Designing a minibinder against a YbgF trimerisation domain

The target is a YbgF trimerisation domain-containing protein from an unclassified Candidatus Omnitrophota bacterium, and the sequence used may be just one of its domains.

Target sequence: MRLDFAKLEVTFVLALGMFAGPLAAQEPPAEAPAESWLQPYPIPADPELEEQIVEIQQALSAINRELVRRNEAVEKTADAAEKTRLYGELDLLRKEHRSLEGLLNDLVDEAKASERTEIDEALARARWLERQQEQWYQKEEQLRDRQ

Starting binder: SEEEEEKQKELDRLFEQIVETRKQLKKGIKKLKEAAYAGASKEKIEKLEEEGKELLAKLEKIAKKINEVMS

Predicted structure:
């Protein structure tokens, strides 16, 4: 089964990564680093890539909310069979969360690489001019020696 | 002679123009590097590069004039 990238939003509901029990304390430590690249102002971002990143972040939020809901249901249920079913659903949600985190990291790396390529090109233009300016040092000395 | 003194004054002025233009080019290169690291727009990068190329063309014109005065 594969999900169309454009359909990720429909499959998931936005959620915060809140936990309510020891199993839910399978902590999401990923609250800080991903946000630093979301504010590349005034650096231009690829609009299509930025849109993809936002969509995946929304999907991750939805999965986090489902994780919280399922963990709360586990705490409220006394039926062992129901708990086993809920643990299975939690495991599937955690696997999907890890998969989307990987995709998000790949897209962020692509965004950073694209930005570095533009910087490298601009620096190459500057270095070409610098080489010309250095050659002019020698040309100036040659002209003075002819005096 | 009066002609040779005028010629030398023109050469001195032209060499001062080379030095000043080269200093402007060095400053422009620094600005271009700083703009690149700051993530400046493509238009700003291209403008700074074009300004540097214009200074190079100016240096070539001044050198040409020096050679003409010397000849």
């Amino acid at each position: 089964m594969r999900l169309d990238f454009a359909k990720l939003e429909v499959t998931f509901v936005l959620a915060l990564g809140m936990f309510a029990g020891p199993l839910a304390a399978q902590e999401p430590p990923a609250e800080a680093p991903a946000e630093s690249w979301l504010q590349p102002y005034p650096i231009p971002a690829d609009p299509e890539l930025e849109e993809q990143i936002v969509e995946i972040q929304q999907a991750l939020s939805a999965i986090n909310r489902e994780l919280v809901r399922r963990n709360e249901a586990v705490e409220k249920t006394a039926d062992a069979a129901e708990k086993t079913r809920l643990y299975g659903e939690l495991d599937l949600l955690r696997k999907e969360h890890r998969s989307l985190e990987g995709l998000l990291n790949d897209l962020v790396d692509e965004a950073k690489a694209s930005e570095r390529t533009e910087i490298d090109e601009a620096l190459a233009r500057a270095r070409w001019l610098e080489r010309q300016q250095e050659q002019w040092y020698q040309k100036e000395e040659q002209l003075r020696d002819r005096q | 002679s009066e002609e040779e003194e005028e010629k030398q004054k023109e050469l001195d002025r032209l060499f001062e123009q080379i030095v000043e233009t080269r200093k402007q080019l060095k400053k422009g290169i620094k600005k271009l590097k700083e703009a690149a690291y700051a993530g400046a727009s493509k238009e700003k990068i291209e403008k700074l590069e074009e300004e540097g190329k214009e200074l190079l063309a100016k240096l070539e014109k001044i050198a040409k004039k020096i050679n003409e005065v010397m000849s």

The site is a mostly helical stretch at the target's C-terminal end, from Glu118 to Gln147, where nonpolar and aromatic side chains alternate with charged and polar ones. The 71-residue binder lays two helices against it. All structures here are computed, and every verdict on binding comes from a prediction, with nothing measured. Each step alters the current lead, initially the starting binder, and is compared with it. Substituted residues always belong to the binder.

Step 1. Glutamate 49 goes to glutamine and leucine 56 to glycine, both in helix 2. Glu49 forms a salt bridge with the target's Arg125, while Leu56 rests on its Trp128 and Gln132. The pair is predicted to impair binding severely and is dropped. No reliable binding arrangement emerges. Glutamine lacks the charge, and glycine removes a nonpolar side chain while loosening the helix, so either could be responsible.

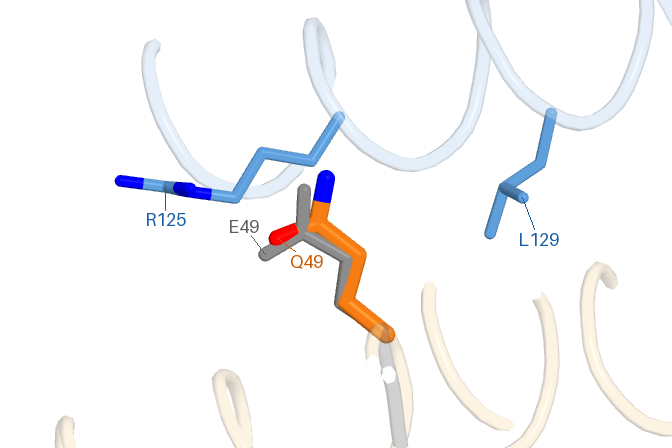
Glutamate 49 to glutamine, overlaid on the earlier pose near target Arg125 and Leu129, with the old side chain gray, the new one orange and target residues blue. In every panel, a dashed line is a polar contact in that particular model; some don't hold up in repeat predictions, and the text doesn't count them.

Step 2. Lysine 53 in helix 2, which lies against the target's Trp128, is changed to alanine. The calculation disfavors this, so lysine stays. Ala53 only grazes the target's Leu129, and the binder's Ala36 loses contact with target Ala122. Lysine's long hydrocarbon stem probably covers the tryptophan ring in a way a methyl group cannot.

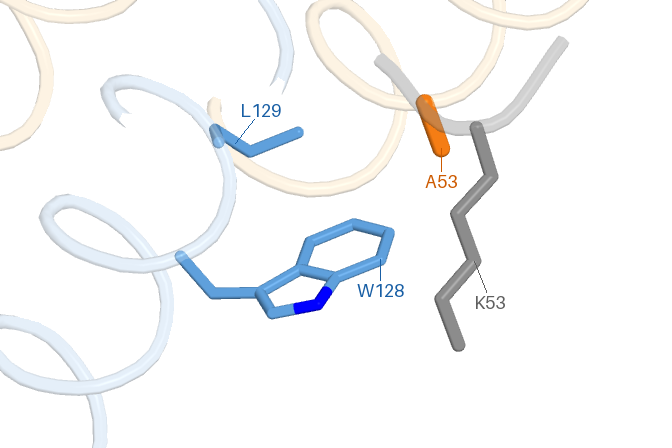
Lysine 53 to alanine, with target Trp128 and Leu129.

Step 3. In helix 1, leucine 32 goes to phenylalanine and alanine 36 to tyrosine. Leu32 touches the target's Arg125 and Ala126, and Ala36 its Ala122 and Leu123. The variant is expected to be a weaker binder and is set aside. Phe32 meets target Ala122, Leu123 and Ala126, while Tyr36 meets Ile119 and Leu123 and hydrogen bonds to Asp120. However, the binder's Lys33 and Phe15 lose packing contacts, suggesting that the added bulk shifts the helix.

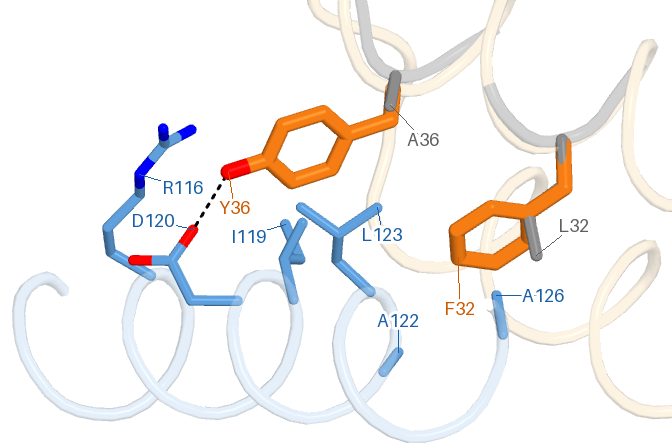
Leucine 32 to phenylalanine and alanine 36 to tyrosine, with target Ile119, Asp120, Ala122, Leu123 and Ala126.

Step 4. Helix 1 takes arginine 22 to proline and leucine 32 to lysine. Arg22 lies along the target's Gln133 and Tyr137 and pairs with its Glu140, and Leu32 sits on its Arg125 and Ala126. These substitutions are predicted to destabilize the complex greatly, and neither is kept. The binder cannot be placed with confidence. Proline may disrupt the helix, and lysine would bring a positive charge close to Arg125.

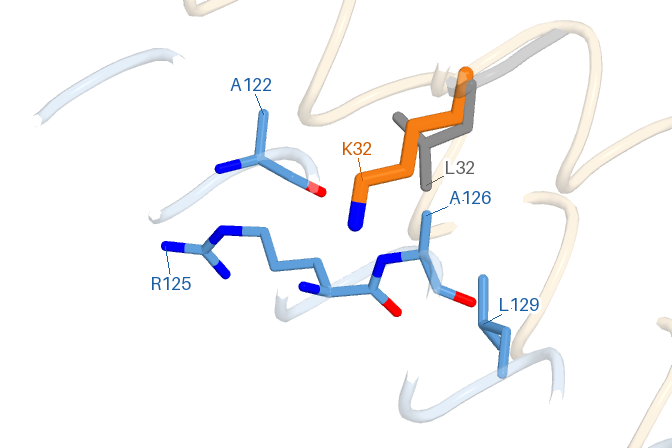
Leucine 32 to lysine, overlaid on the earlier pose near target Ala122, Arg125, Ala126 and Leu129.

Step 5. Tyrosine 37 in helix 1 goes to serine, and glutamate 60 in helix 2 to isoleucine. Tyr37 covers the target's Leu123, while Glu60 leans on its Trp136 and forms a salt bridge with its Lys139. A much weaker binder is expected, so the current lead stands. Ser37 scarcely reaches target Ile119 and Leu123, and Ile60 keeps the Trp136 contact without the salt bridge. Either loss could contribute, as could isoleucine's branched shape within a helix.

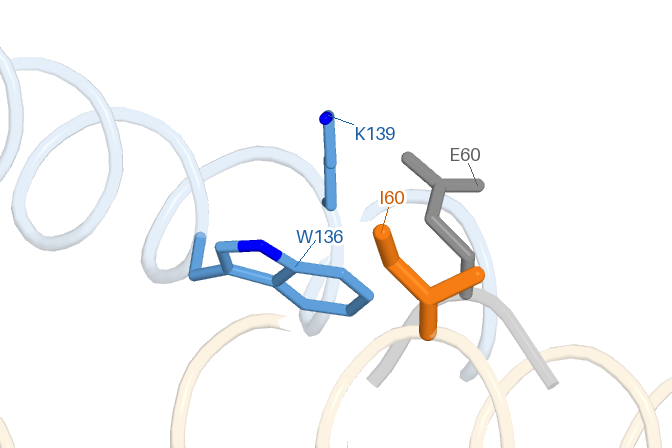
Glutamate 60 to isoleucine, with target Trp136 and Lys139.

Step 6. Isoleucine 18, in helix 1 against the target's Glu140, is changed to lysine. The calculation strongly disfavors it, and isoleucine remains. No dependable model of the complex results. Although lysine might seem a natural partner for Glu140, the target's Trp136, Leu143 and Arg144 are also nearby, and a partly buried positive charge is probably costly among them.

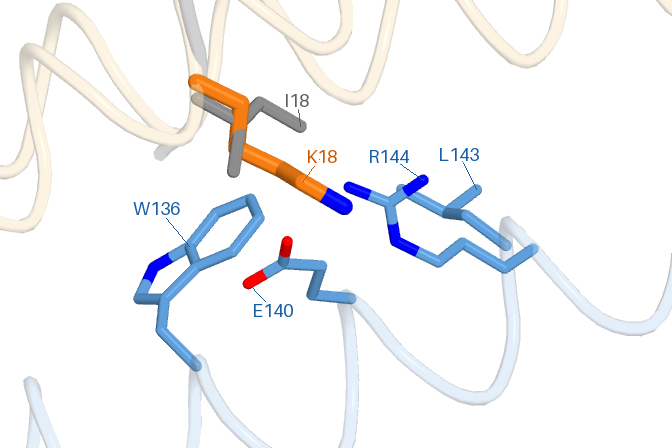
Isoleucine 18 to lysine, overlaid on the earlier pose near target Trp136, Glu140, Leu143 and Arg144.

Step 7. Glutamate 49, the helix 2 partner of the target's Arg125, goes to arginine. This is predicted to impair binding sharply and is not retained. The binder's position becomes uncertain. Replacing an attractive charge pair with a repulsive one is the likely cause, and this lone substitution supports the idea that losing the acid also mattered in step 1.

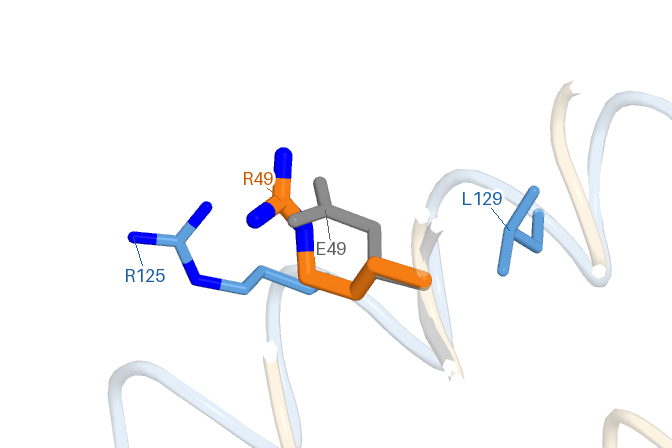
Glutamate 49 to arginine, overlaid on the earlier pose near target Arg125 and Leu129.

Step 8. Phenylalanine 15 in helix 1 goes to glutamate, and isoleucine 66 in helix 2 to phenylalanine. Both original residues touch the target's Leu143, and Phe15 also reaches its Arg144 and Gln147. The complex is predicted to be greatly destabilized, and the pair is discarded. There is no trustworthy pose to inspect. A charge beside Leu143 or crowding by the new ring could each spoil this nonpolar cluster.

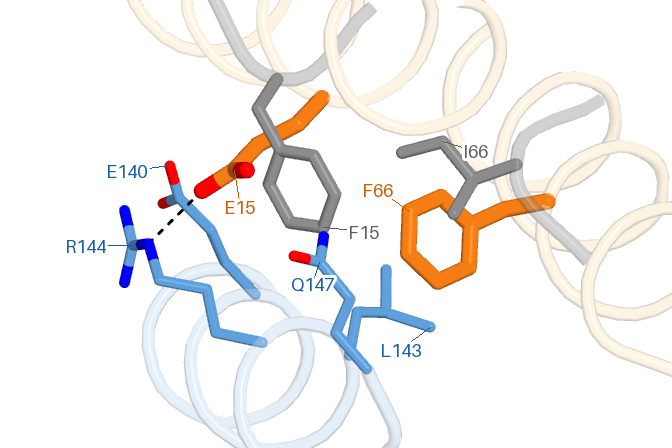
Phenylalanine 15 to glutamate and isoleucine 66 to phenylalanine, with target Glu140, Leu143, Arg144 and Gln147.

Step 9. Leucine 25, which sits in helix 1 against the target's Gln133, is changed to aspartate. Weaker binding is expected, so leucine is kept. Asp25 hardly meets Gln133, the binder's Arg22 stops packing against that residue, and its Glu60 leaves target Trp136. Aspartate is short, charged and a poor helix former, so it probably cannot fill leucine's place.

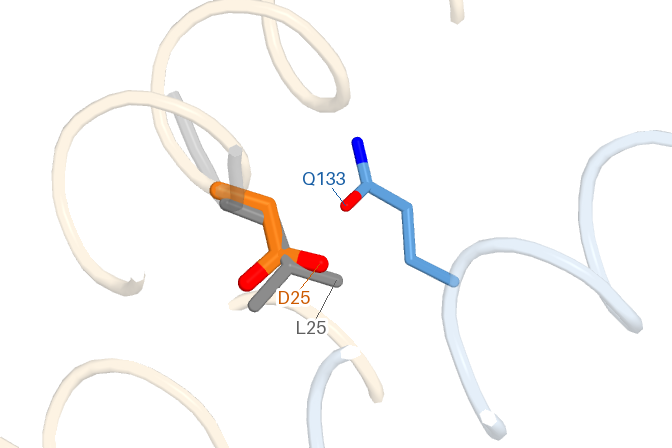
Leucine 25 to aspartate, with target Gln133.

Step 10. Isoleucine 18 in helix 1, whose packing partner is the target's Glu140, goes to methionine. The substitution is predicted to improve binding, and this variant becomes the current lead. Met18 reaches target Trp136 and Leu143 as well as Glu140. The binder's Arg22 also gains Trp136 and its Gln8 hydrogen bonds to target Gln147, although the Lys53 contact with Trp128 and the Glu60 salt bridge lapse. A long, flexible side chain seems to suit this spot provided that, unlike lysine, it is uncharged.

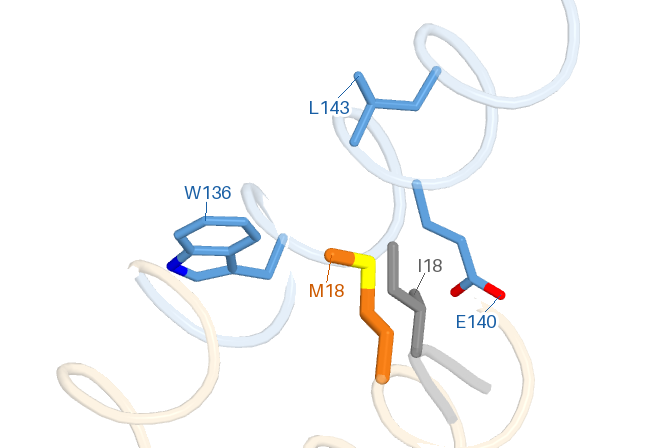
Isoleucine 18 to methionine, with target Trp136, Glu140 and Leu143.

Step 11. Leucine 32 in helix 1 goes to histidine, and lysine 42 in helix 2 to serine. Leu32 now rests on the target's Ala126, while Lys42 merely brushes its Glu118. The calculation heavily disfavors the pair, and neither carries forward. No convincing complex is found. A polar ring in place of leucine is the more obvious suspect, but the loss of lysine's charge may contribute.

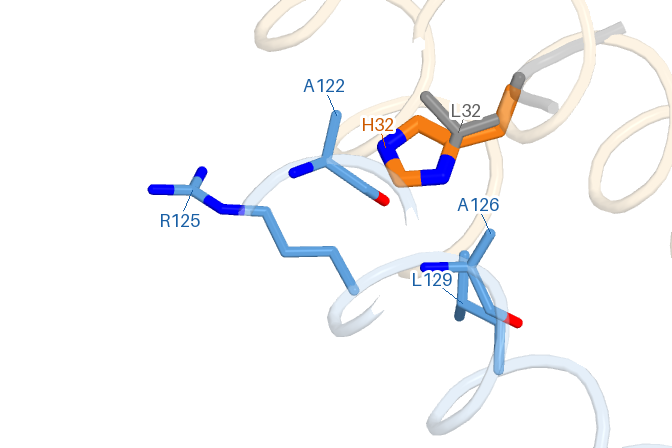
Leucine 32 to histidine, overlaid on the earlier pose near target Ala122, Arg125, Ala126 and Leu129.

Step 12. Leucine 25, still against the target's Gln133 in helix 1, is changed to phenylalanine. The variant is expected to bind far more weakly and is dropped. Phe25 touches target Leu129, Gln132 and Gln133, but the binder's Arg22 pulls away from Gln133 and Trp136. The contacts alone do not explain so large a penalty, though the ring may be too bulky. Together with step 9, this suggests that both size and nonpolar character matter here.

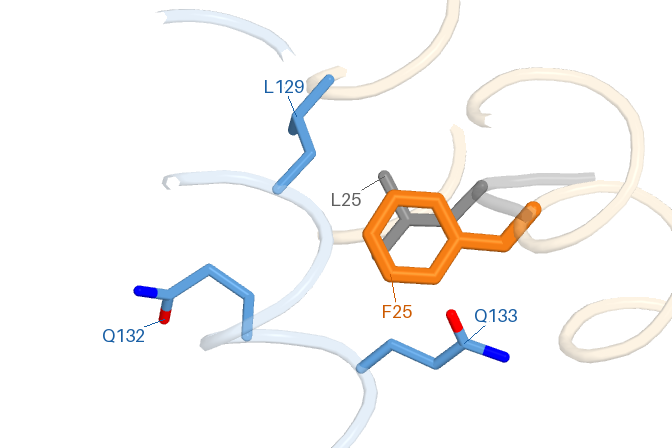
Leucine 25 to phenylalanine, with target Leu129, Gln132 and Gln133.

Step 13. Methionine 70, at the end of helix 2 against the target's Arg146 and Gln147, goes to serine. Predicted binding is essentially unchanged, and methionine stays. Ser70 hydrogen bonds to Gln147, while the binder's Gln8 and Asn67 lose their hydrogen bonds and its Ile66 leaves target Leu143. This edge of the interface appears to tolerate rearrangement.

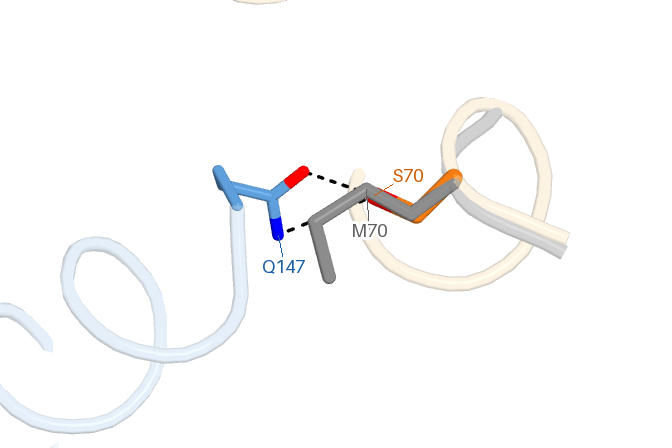
Methionine 70 to serine, with target Gln147.

Step 14. Leucine 32 in helix 1 and glutamate 49 in helix 2 both go to alanine. Leu32 contacts the target's Ala126, and Glu49 pairs with its Arg125. Binding is predicted to be badly impaired, so the current lead is unchanged. The model offers no credible placement. Removing nonpolar packing and a salt bridge side by side probably leaves this region with little grip, though their shares cannot be separated.

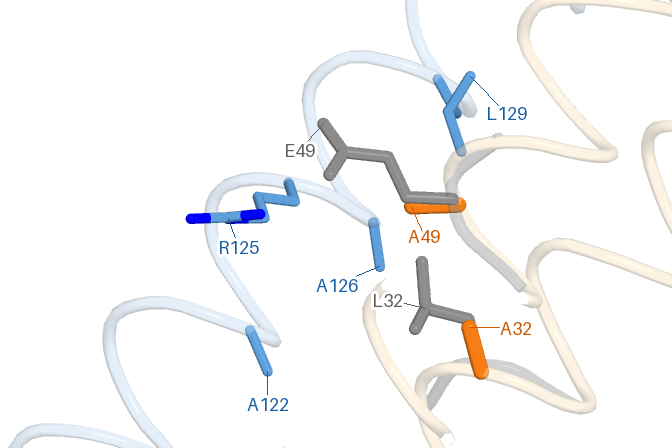
Leucine 32 and glutamate 49 to alanine, overlaid on the earlier pose near target Ala122, Arg125, Ala126 and Leu129.

Step 15. Phenylalanine 15 in helix 1, which spans the target's Leu143, Arg144 and Gln147, is changed to isoleucine. This is predicted to destabilize the complex, and phenylalanine is retained. Ile15 holds only Leu143, and the binder's Asn67 loses its hydrogen bond to target Arg146. Being nonpolar is apparently not enough, and the ring's breadth seems to count.

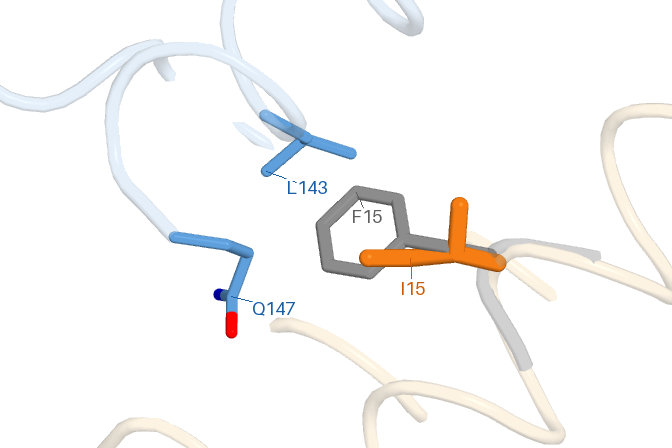
Phenylalanine 15 to isoleucine, with target Leu143 and Gln147.

Step 16. Helix 1 takes valine 19 to serine and arginine 22 to leucine. Val19 skims the target's Glu140 and Arg144, while Arg22 lies on its Gln133, Trp136 and Tyr137 and forms a salt bridge with Glu140. The variant is expected to be a stronger binder and becomes the current lead, with Met18 retained. Ser19 stays peripheral. Leu22 packs against Tyr137 and Glu140, with a backbone hydrogen bond to Gln133. Nonpolar packing may make up for the lost salt bridge, but neither substitution is tested alone.

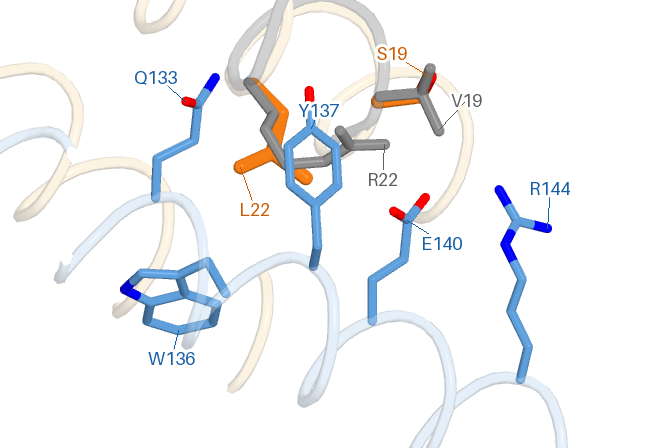
Valine 19 to serine and arginine 22 to leucine, with target Gln133, Trp136, Tyr137, Glu140 and Arg144.

Step 17. Isoleucine 29 goes to alanine and leucine 32 to tyrosine, both in helix 1. Ile29 contacts the target's Leu129, Glu130 and Gln133, and Leu32 its Ala126. The pair is strongly disfavored by the calculation and is not adopted. No reliable pose remains. Alanine may leave a gap over Leu129, while tyrosine may be too large for the space beside Ala126.

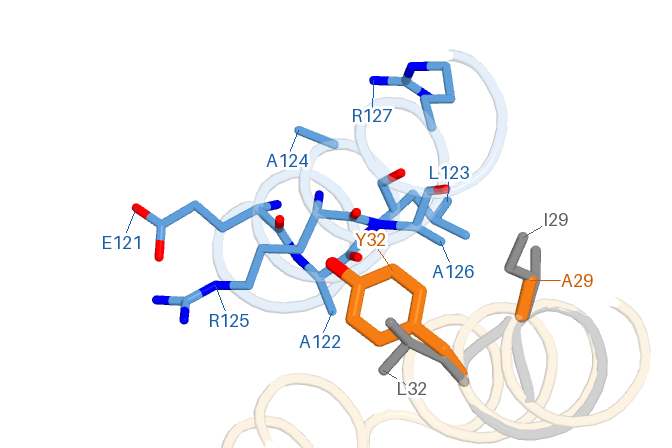
Isoleucine 29 to alanine and leucine 32 to tyrosine, overlaid on the earlier pose near target residues Glu121 through Arg127.

Step 18. Tyrosine 37, in helix 1 over the target's Leu123, is changed to arginine. The calculation finds little difference, so tyrosine stays. Arg37 makes only glancing contact with target Ile119 and Leu123, and the binder's Met18 loses Leu143. The ring thus seems dispensable, which casts some suspicion on the Glu60 substitution in step 5, although serine and arginine need not behave alike.

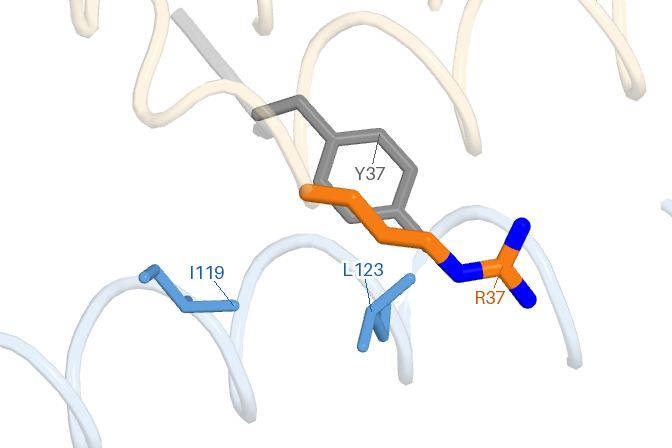
Tyrosine 37 to arginine, with target Ile119 and Leu123.

Step 19. Lysine 26 in helix 1, which lightly touches the target's Gln133 and Tyr137, goes to arginine. The variant is expected to bind about as well as the current lead and does not replace it. Arg26 just brushes Gln133. Exchanging one long, positive side chain for another at the rim probably alters little.

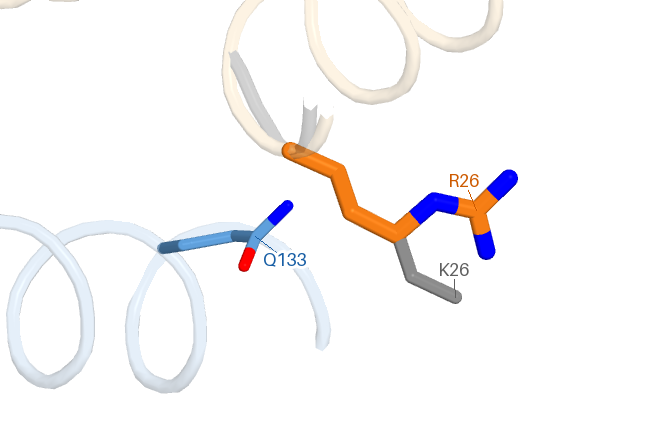
Lysine 26 to arginine, with target Gln133.

The best design overall is the one from step 16, carrying isoleucine 18 to methionine, valine 19 to serine and arginine 22 to leucine. It is predicted to bind far better than the starting binder, and its interface is modelled with confidence.

Final binder: SEEEEEKQKELDRLFEQMSETLKQLKKGIKKLKEAAYAGASKEKIEKLEEEGKELLAKLEKIAKKINEVMS

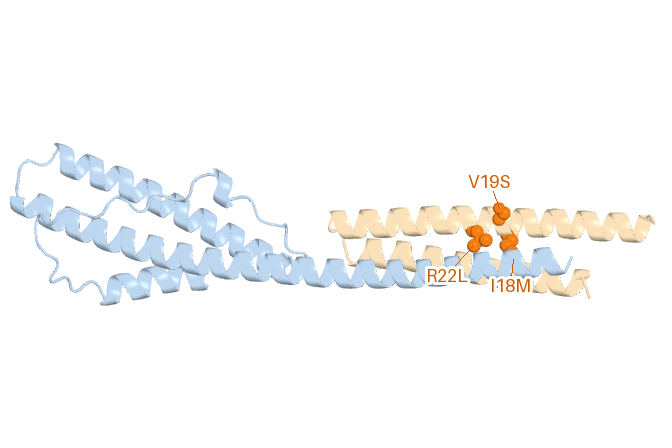
The whole final complex, with the target pale blue, the binder pale orange and the side chains that differ from the start as orange spheres.

Against this target, the predictions favor nonpolar side chains of well-matched size along binder helix 1. Position 15 prefers a broad ring over target Leu143, Arg144 and Gln147, and position 18 a flexible methionine reaching Trp136, Glu140 and Leu143. Leucine suits position 25 beside Gln133 and, when paired with Ser19, position 22 beside Tyr137. Ile29 and Leu32 are best kept over target Leu129 and Ala126, although they were changed only in combination with other residues.

On helix 2, the predictions favor an acid at position 49 facing target Arg125 and a long side chain at position 53 over Trp128. Leu56 and Glu60, against target Trp128 and Trp136, also look worth keeping on the less direct evidence of paired substitutions. Binder positions 26, 37 and 70 each tolerate at least one replacement. The calculations argue against lysine at 18, aspartate or a bulky ring at 25, a positive charge at 49, and probably added bulk around 32 and 36 or proline within the helix.